The starting design is a 68-residue minibinder whose two helices and connecting loop lie against uL6, a protein of the bacterial large ribosomal subunit.

Target: MSRIGKKPVPVPSGVDAKVDGQTVSAKGPKGQMEFVVNELCLVKMGDDGVEVTPINKSKEARSMWGMSRTMVANIFEGVSTGFVRKLELVGVGYRAQMKGQTLVLALGYSHDVEFNPPEGISITVGKPTEIEISGRDKQVVGEVAAKIRSFRPPEPYKGKGVKYEGEYIFRKEGKKK

Starting design: ESAIERLRRSYRSEYRYFERLLQRAESGEPFGDDDEFFAGYSPEDLERLMRYFQRQFRRRLWRAQHSQ

The predicted pose of the binder on its target:
Amino acid sequence: MSRIGKKPVPVPSGVDAKVDGQTVSAKGPKGQMEFVVNELCLVKMGDDGVEVTPINKSKEARSMWGMSRTMVANIFEGVSTGFVRKLELVGVGYRAQMKGQTLVLALGYSHDVEFNPPEGISITVGKPTEIEISGRDKQVVGEVAAKIRSFRPPEPYKGKGVKYEGEYIFRKEGKKK
Amino acid sequence: ESAIERLRRSYRSEYRYFERLLQRAESGEPFGDDDEFFAGYSPEDLERLMRYFQRQFRRRLWRAQHSQ
Repeated sequence: MSRIGKKPVPVPSGVDAKVDGQTVSAKGPKGQMEFVVNELCLVKMGDDGVEVTPINKSKEARSMWGMSRTMVANIFEGVSTGFVRKLELVGVGYRAQMKGQTLVLALGYSHDVEFNPPEGISITVGKPTEIEISGRDKQVVGEVAAKIRSFRPPEPYKGKGVKYEGEYIFRKEGKKK
Repeated sequence: ESAIERLRRSYRSEYRYFERLLQRAESGEPFGDDDEFFAGYSPEDLERLMRYFQRQFRRRLWRAQHSQ
């Protein structure tokens, strides 16, 4: 028996949460979101938060239960405080800047790389080597971060490229003298 | 947003969640605290789940498109 799996997902202060059938919706300072809970789970609003339970003991229902609790918690956090992912540029001459809402990257190619964020995603560049991605939808924030990293993933020798803040880069031994 | 669009969006969220777990399981990276529920799931377990949910989605999509 997992204590985490049985606990309601609490509604943060400042968030207006509703359960209508299988749909959990939330409205807060950062916007609004909804999540449709899979039919393998039951969902209801309880006294201490949103309750999610599997319909049976199958692996599929229990797996959807675990995923659904996390997704409900994520929409609550997303509309409350939001999600932030940070990227670092490693390499001489690699830099980022904002051109309006468009992210422009110098990554050592013959051309600059331009990226336009989807709706709901905000990109800021504090230092030319640091990119901050924020939004209410955790999956989209993660996907945008992964997309930007993909323009030049870290290479194995000096770690040059776009990396997540704090990302471990496996390094191969360099050239001999 | 139509019922079909909501169904597709819901499935996309399910797929993205389990695909991320599969990628971590295949690379050997530990799951985060939020994903502790899936500790011990093998890549094969996750692939099997993802196929099950894809079949479920296809059946639901068909029913929504042919609703009376």

The binder's first helix runs past target Glu34 and Val36 and reaches Met67, Gln139 and Glu143. Its loop rests near target Ser63 and Gly66, and its second helix meets target Lys59, Glu60 and Met64. All structures and outcomes here come from computation, not from experiment. Each mutant carries replacements in the binder and is built from, and compared with, the best design so far, the incumbent.

Problem. Does S13M/F38Y make this a better binder?

Solution. Yes, it is predicted to, and it becomes the incumbent. In the first helix, Met13 gives up serine's side-chain hydrogen bond to target Gln139, keeps the backbone one, and leans against target Phe35. In the loop, Tyr38 preserves phenylalanine's packing and adds hydrogen bonds to the target backbone at Ser63 and Met67. Either replacement could explain the gain.

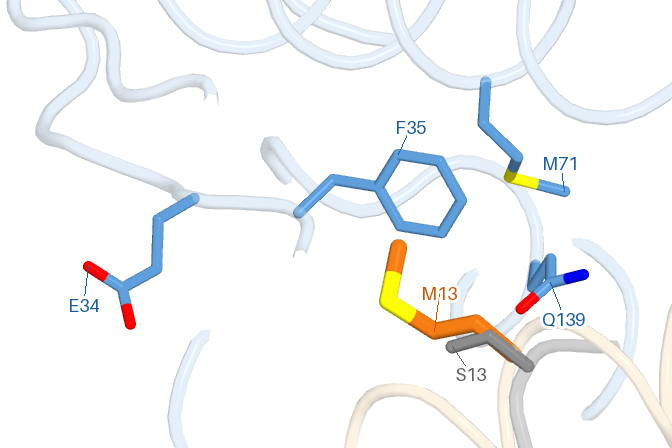
S13M near target Phe35, Met71 and Gln139, with the old side chain gray, the new one orange and target residues blue. In every panel, a dashed line is a polar contact in that particular model; the text follows the consensus of the predictions, so the two can differ.

Problem. Does R6N/Y41N disrupt association with the target?

Solution. Yes, modelled association is disrupted, and the incumbent stays. Neutral Asn6 cannot form arginine's salt bridge to target Glu34. Loop residue Asn41 hydrogen-bonds to target Lys59, but tyrosine's packing there and its bond to target Ser63 are gone.

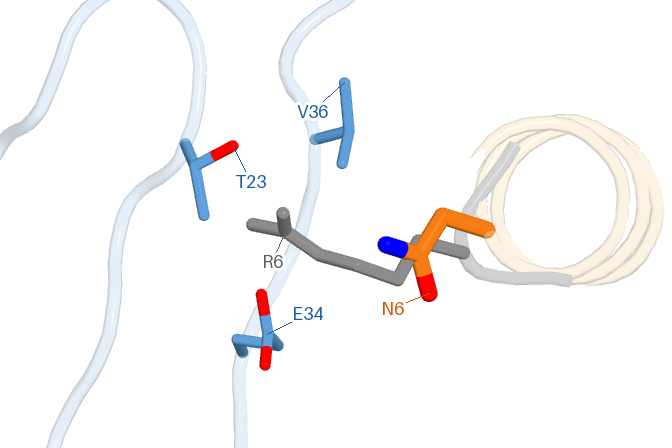
R6N beside target Thr23, Glu34 and Val36.

Problem. Which binds more strongly, R6H/R9S/Y38I/Y52N or the incumbent?

Solution. The incumbent, by a wide predicted margin. The mutant cannot be placed reliably, so its contacts are unknown. It removes both arginines paired with target Glu34, the hydrogen-bonding ring of Tyr38, and the second-helix ring lying against target Glu60.

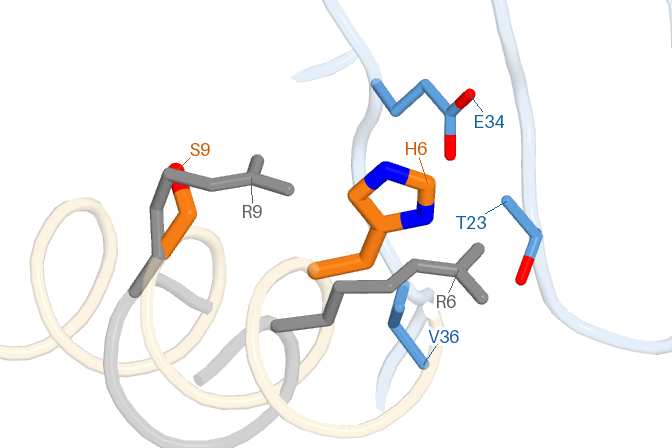
R6H and R9S with target Thr23, Glu34 and Val36.

Problem. What is your view: does E14D/Y52F make the binder stick better?

Solution. No, predicted binding is far worse. Asp14, a carbon shorter than glutamate, still touches target Met67 but loses Met64 and the hydrogen bond to Asn38. Binder Ser10 and Met13 also lose hydrogen bonds, suggesting that the first helix sits less well. Phe52 adds contact with target Leu40, which does not rescue the pair.

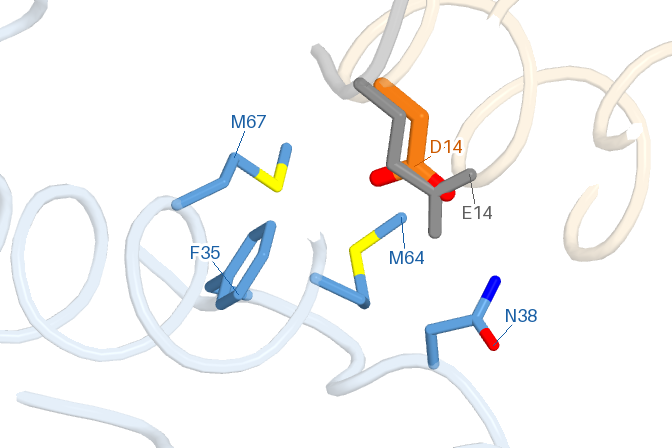
E14D among target Phe35, Asn38, Met64 and Met67.

Problem. Hypothetically, would F18R/L49D make binding worse or better?

Solution. Far worse in the prediction, which finds no trustworthy placement. Binder Phe18 ordinarily covers target Met64 and Met67, while Leu49 lies against target Glu60 and Ser63. Putting charges at these greasy positions is probably costly, especially an acid beside a glutamate.

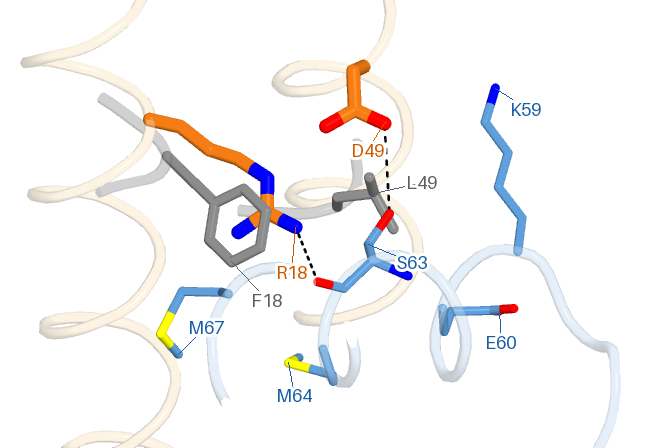
F18R and L49D with target Lys59, Glu60, Ser63, Met64 and Met67.

Problem. Is binding gained or reduced with Y11F/E14Q/F37M/Y52L?

Solution. Reduced, as computed. Position 11 has no lasting target contact either way. Gln14 keeps the bond to target Asn38 and adds one to the Val36 backbone, Met37 shifts from target Arg62 to Gly66, and Leu52 gains target Met64. Meanwhile binder Arg16 and Phe53 lose some packing. This mixed picture identifies no single cause.

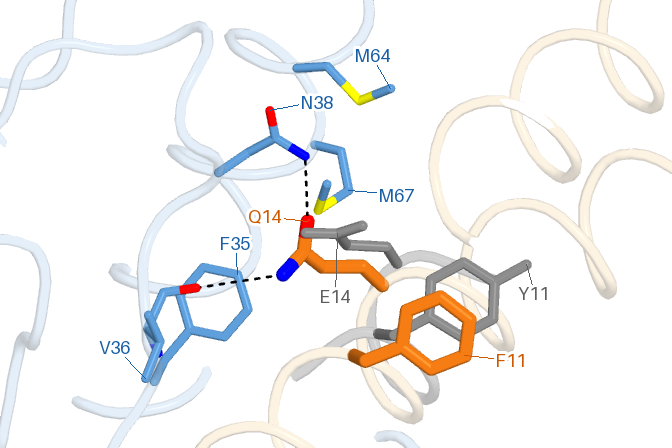
E14Q and Y11F with target Phe35, Val36, Asn38, Met64 and Met67.

Problem. Does E14V/R16Y make this a better binder?

Solution. No, a far worse one is predicted. Val14 touches target Phe35 and Met67 but cannot hydrogen-bond to Asn38. Tyr16 covers target Gln139 and Glu143 as arginine does, without the salt bridge. Binder Arg9 also loses its bridge to target Glu34. Packing alone seems a poor substitute for these polar links.

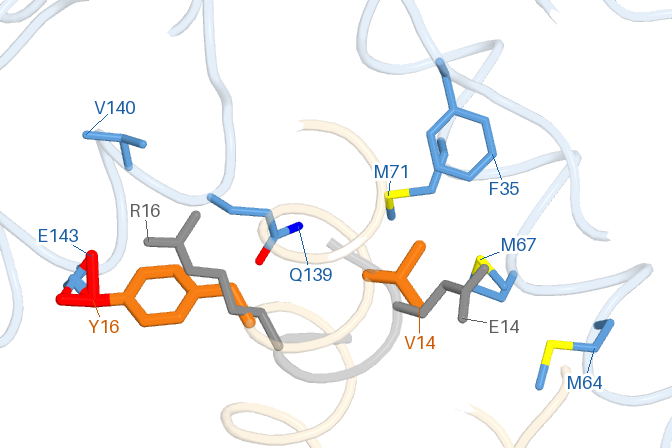
R16Y and E14V with target Phe35, Met67, Gln139 and Glu143.

Problem. Does R9D/R16N disrupt association with the target?

Solution. Yes, severely in the model, and no dependable pose emerges. The arginines being replaced pair with target Glu34 and Glu143. Asp9 would bring like charge toward the former, and Asn16 offers no charge to the latter, so the first helix plausibly loses both attractions.

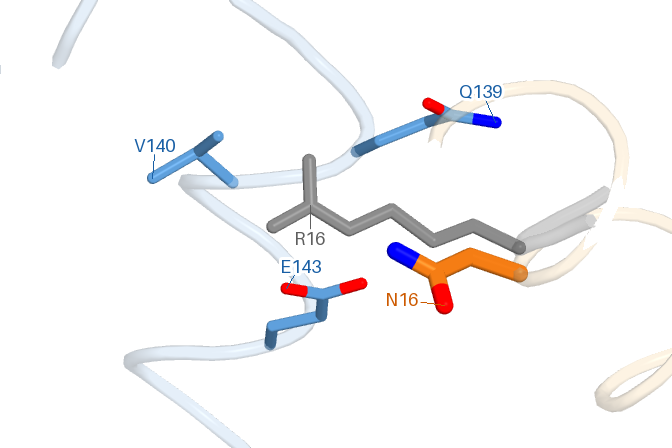
R16N, laid onto the earlier design's pose, near target Gln139, Val140 and Glu143.

Problem. Rank R6A/Y52W against the incumbent: which binds more strongly?

Solution. The incumbent is expected to bind far more strongly. Trp52 extends tyrosine's contact with target Glu60 to Leu40 and Met64, but Ala6 forfeits the salt bridge to target Glu34. Broader contact does not guarantee a better fit, and either the lost charge or the added bulk may be responsible.

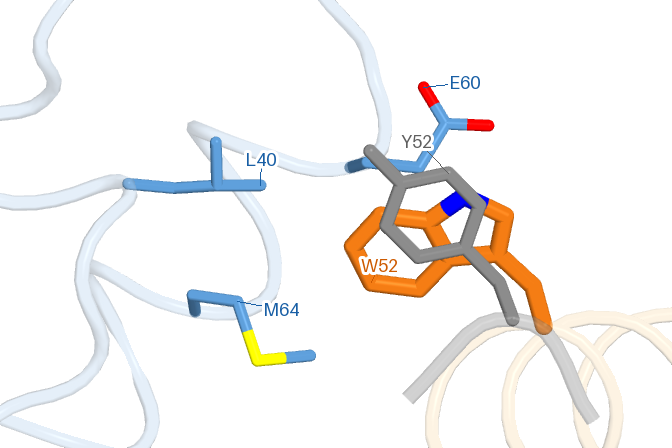
Y52W against target Leu40, Glu60 and Met64.

Problem. In your view, does E1K/R6V/E36D/F53W help the binder stick?

Solution. No, computed binding is much worse. Lys1 removes a like charge near target Glu34, but Val6 merely touches that glutamate where arginine pairs with it. Asp36, like its predecessor, stays clear of the target. In the second helix, Trp53 keeps target Met64 while losing Leu40 and Glu60, and binder Gln56 loses its bond to target Asn38.

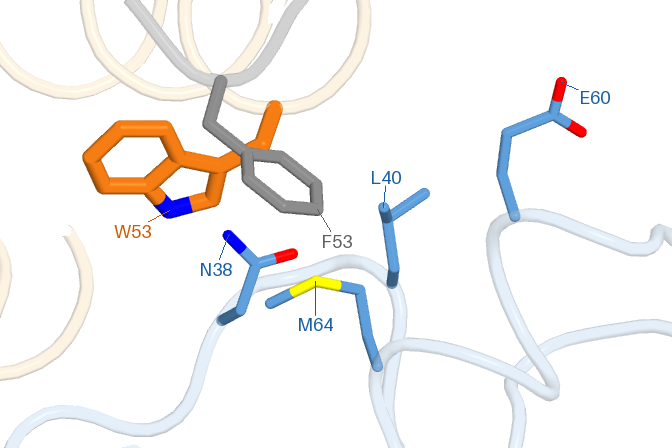
F53W near target Asn38, Leu40, Glu60 and Met64.

Problem. Would Y17F/F37M make binding worse or better?

Solution. Better, by prediction, and this mutant becomes the incumbent. Where Tyr17 touches only target Met67, Phe17 also reaches Thr70 and Met71, a largely nonpolar patch that may suit a ring without a hydroxyl. Met37 again trades target Arg62 for Gly66. F37M also appears in an earlier losing mutant, so its own contribution is unclear.

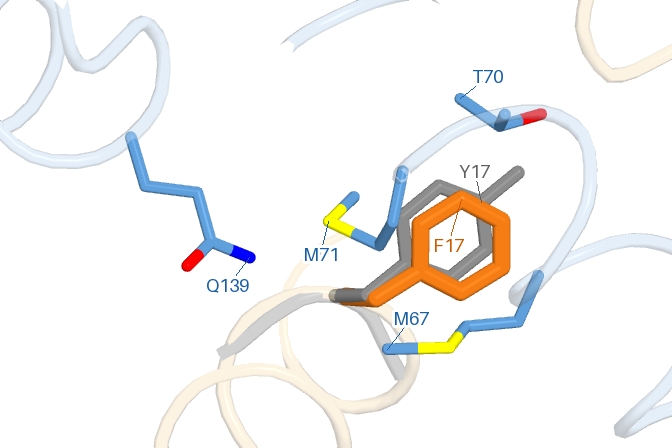
Y17F with target Met67, Thr70, Met71 and Gln139.

Problem. Is binding gained or reduced with E19A/S67A?

Solution. Neither; predicted binding is about the same, and the incumbent stays. Binder position 19, in the first helix, and position 67, in the tail, make no sustained target contact before or after, which probably explains their tolerance.

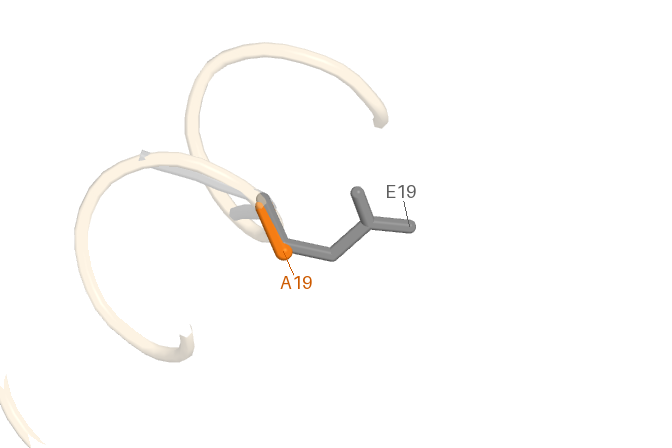
E19A, with no target residue near enough to be drawn.

Problem. Does D34E/L46F/F53S/L61V make this a better binder?

Solution. Yes, according to the model, and it takes over as incumbent. Binder positions 34, 46 and 61 have little or no target contact in either form. Ser53 only grazes target Met64, abandoning phenylalanine's packing against Leu40, Glu60 and Met64. Elsewhere, binder Leu49 gains target Met64, Met37 gains Arg62 and Glu14 gains Phe35, while other contacts lapse. The interface may be resettling, but the contacts do not clearly explain the improvement.

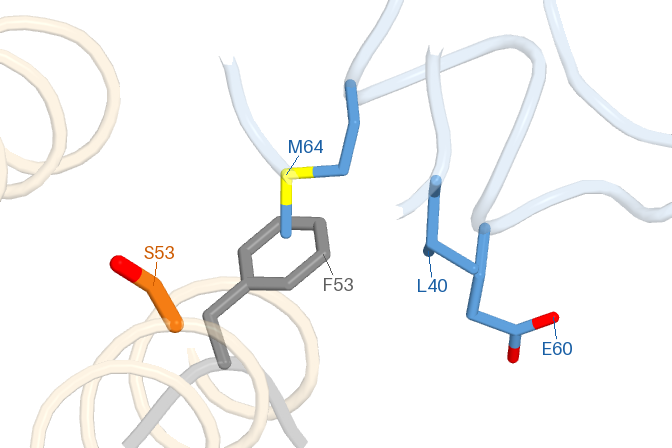
F53S beside target Leu40, Glu60 and Met64.

Problem. Does R6D/Y38S disrupt association with the target?

Solution. Yes, modelled association is badly disrupted. Asp6 turns the salt bridge with target Glu34 into a meeting of like charges. Ser38 has a hydroxyl but apparently lacks the reach to use it, and tyrosine's bonds to the target backbone at Ser63 and Met67 vanish.

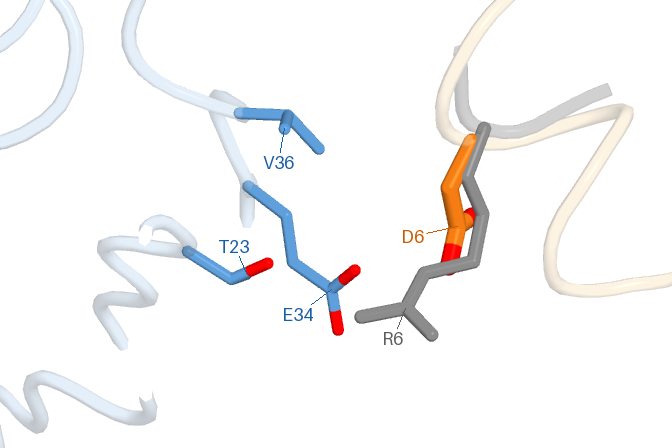
R6D near target Thr23, Glu34 and Val36.

Problem. Which binds more strongly, F17Y/Y38W/L49M/R63L or the incumbent?

Solution. The incumbent, as predicted here. Tyr17 and Met49 touch the same target residues as their predecessors, so the hydroxyl at 17 need not block that patch. Trp38 rests against target Ser63 and Gly66 without tyrosine's hydrogen bonds. Leu63, late in the second helix, drops a salt bridge to target Glu39, and binder Gln56 and Arg60 lose bonds to the target backbone. These polar losses are the likelier explanation.

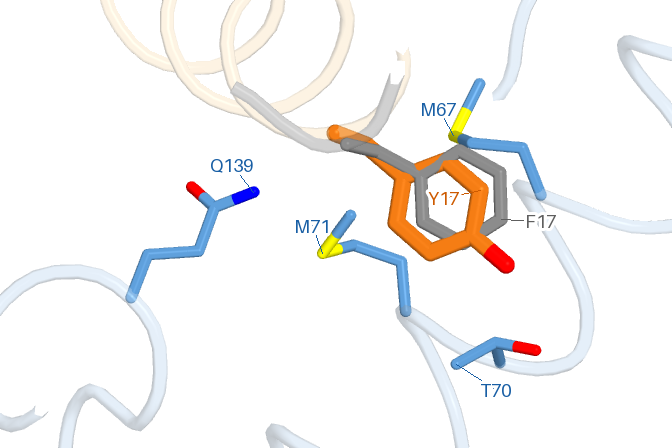
F17Y with target Met67, Thr70, Met71 and Gln139.

Problem. What do you think: does Y52L/R60S make the binder stick better?

Solution. No, predicted binding stays roughly where it is, and the incumbent remains. Leu52 keeps target Met64 and exchanges Leu40 for Glu60. Ser60 loses arginine's salt bridge to target Glu39 and its bond to the Val37 backbone. Either these links matter little or the two replacements offset each other.

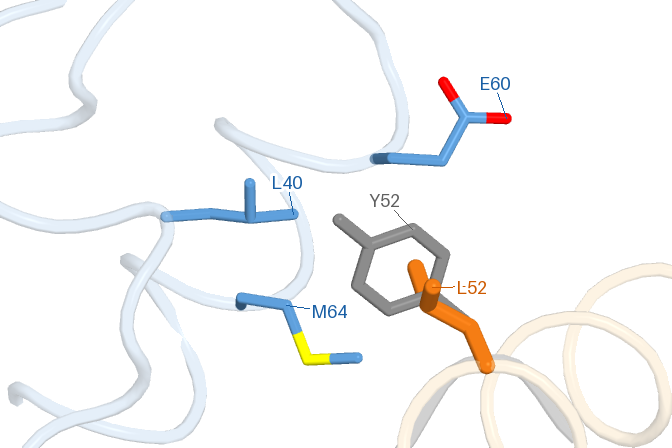
Y52L near target Leu40, Glu60 and Met64.

The best design overall carries S13M/F38Y, Y17F/F37M and D34E/L46F/F53S/L61V. It is predicted to bind far better than the starting design, with a confidently modelled interface.

Final design: ESAIERLRRSYRMEYRFFERLLQRAESGEPFGDEDEMYAGYSPEDFERLMRYSQRQFRRRVWRAQHSQ

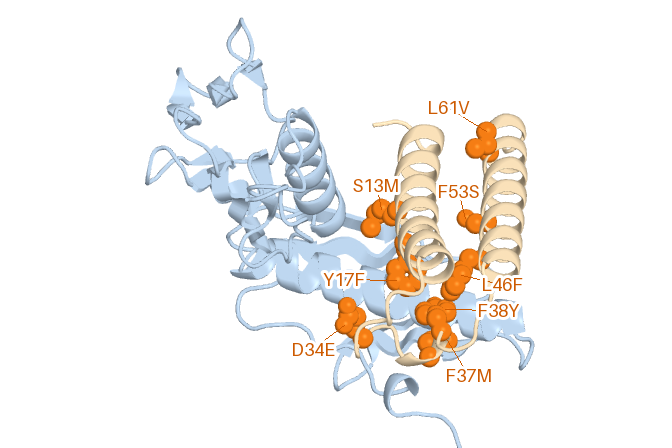
The final complex, with the target pale blue, the binder pale orange and side chains that differ from the start as orange spheres.

What, then, does this target want? Since replacements always come in groups, each preference is an inference. The predictions favor a nonpolar center, with binder Met13, Phe17, Phe18 and Leu49 covering target Phe35, Met64, Met67 and Met71. Around it they favor arginines at binder positions 6 and 9 for target Glu34, and at 16 for target Glu143; every mutant that replaces one of these fares worse. They also favor Glu14, long and polar enough to bond to target Asn38, and Tyr38, whose hydroxyl can reach the target backbone. Binder Tyr41 and Asp45 hold target Lys59, and Arg63 pairs with target Glu39.

There appears to be more freedom at binder positions 52 and 60, and 53 does not need a large ring. The predictions discourage acids facing target Glu34, charges in the nonpolar center, and trading the first helix's polar links or Tyr38's hydrogen bonds for packing alone.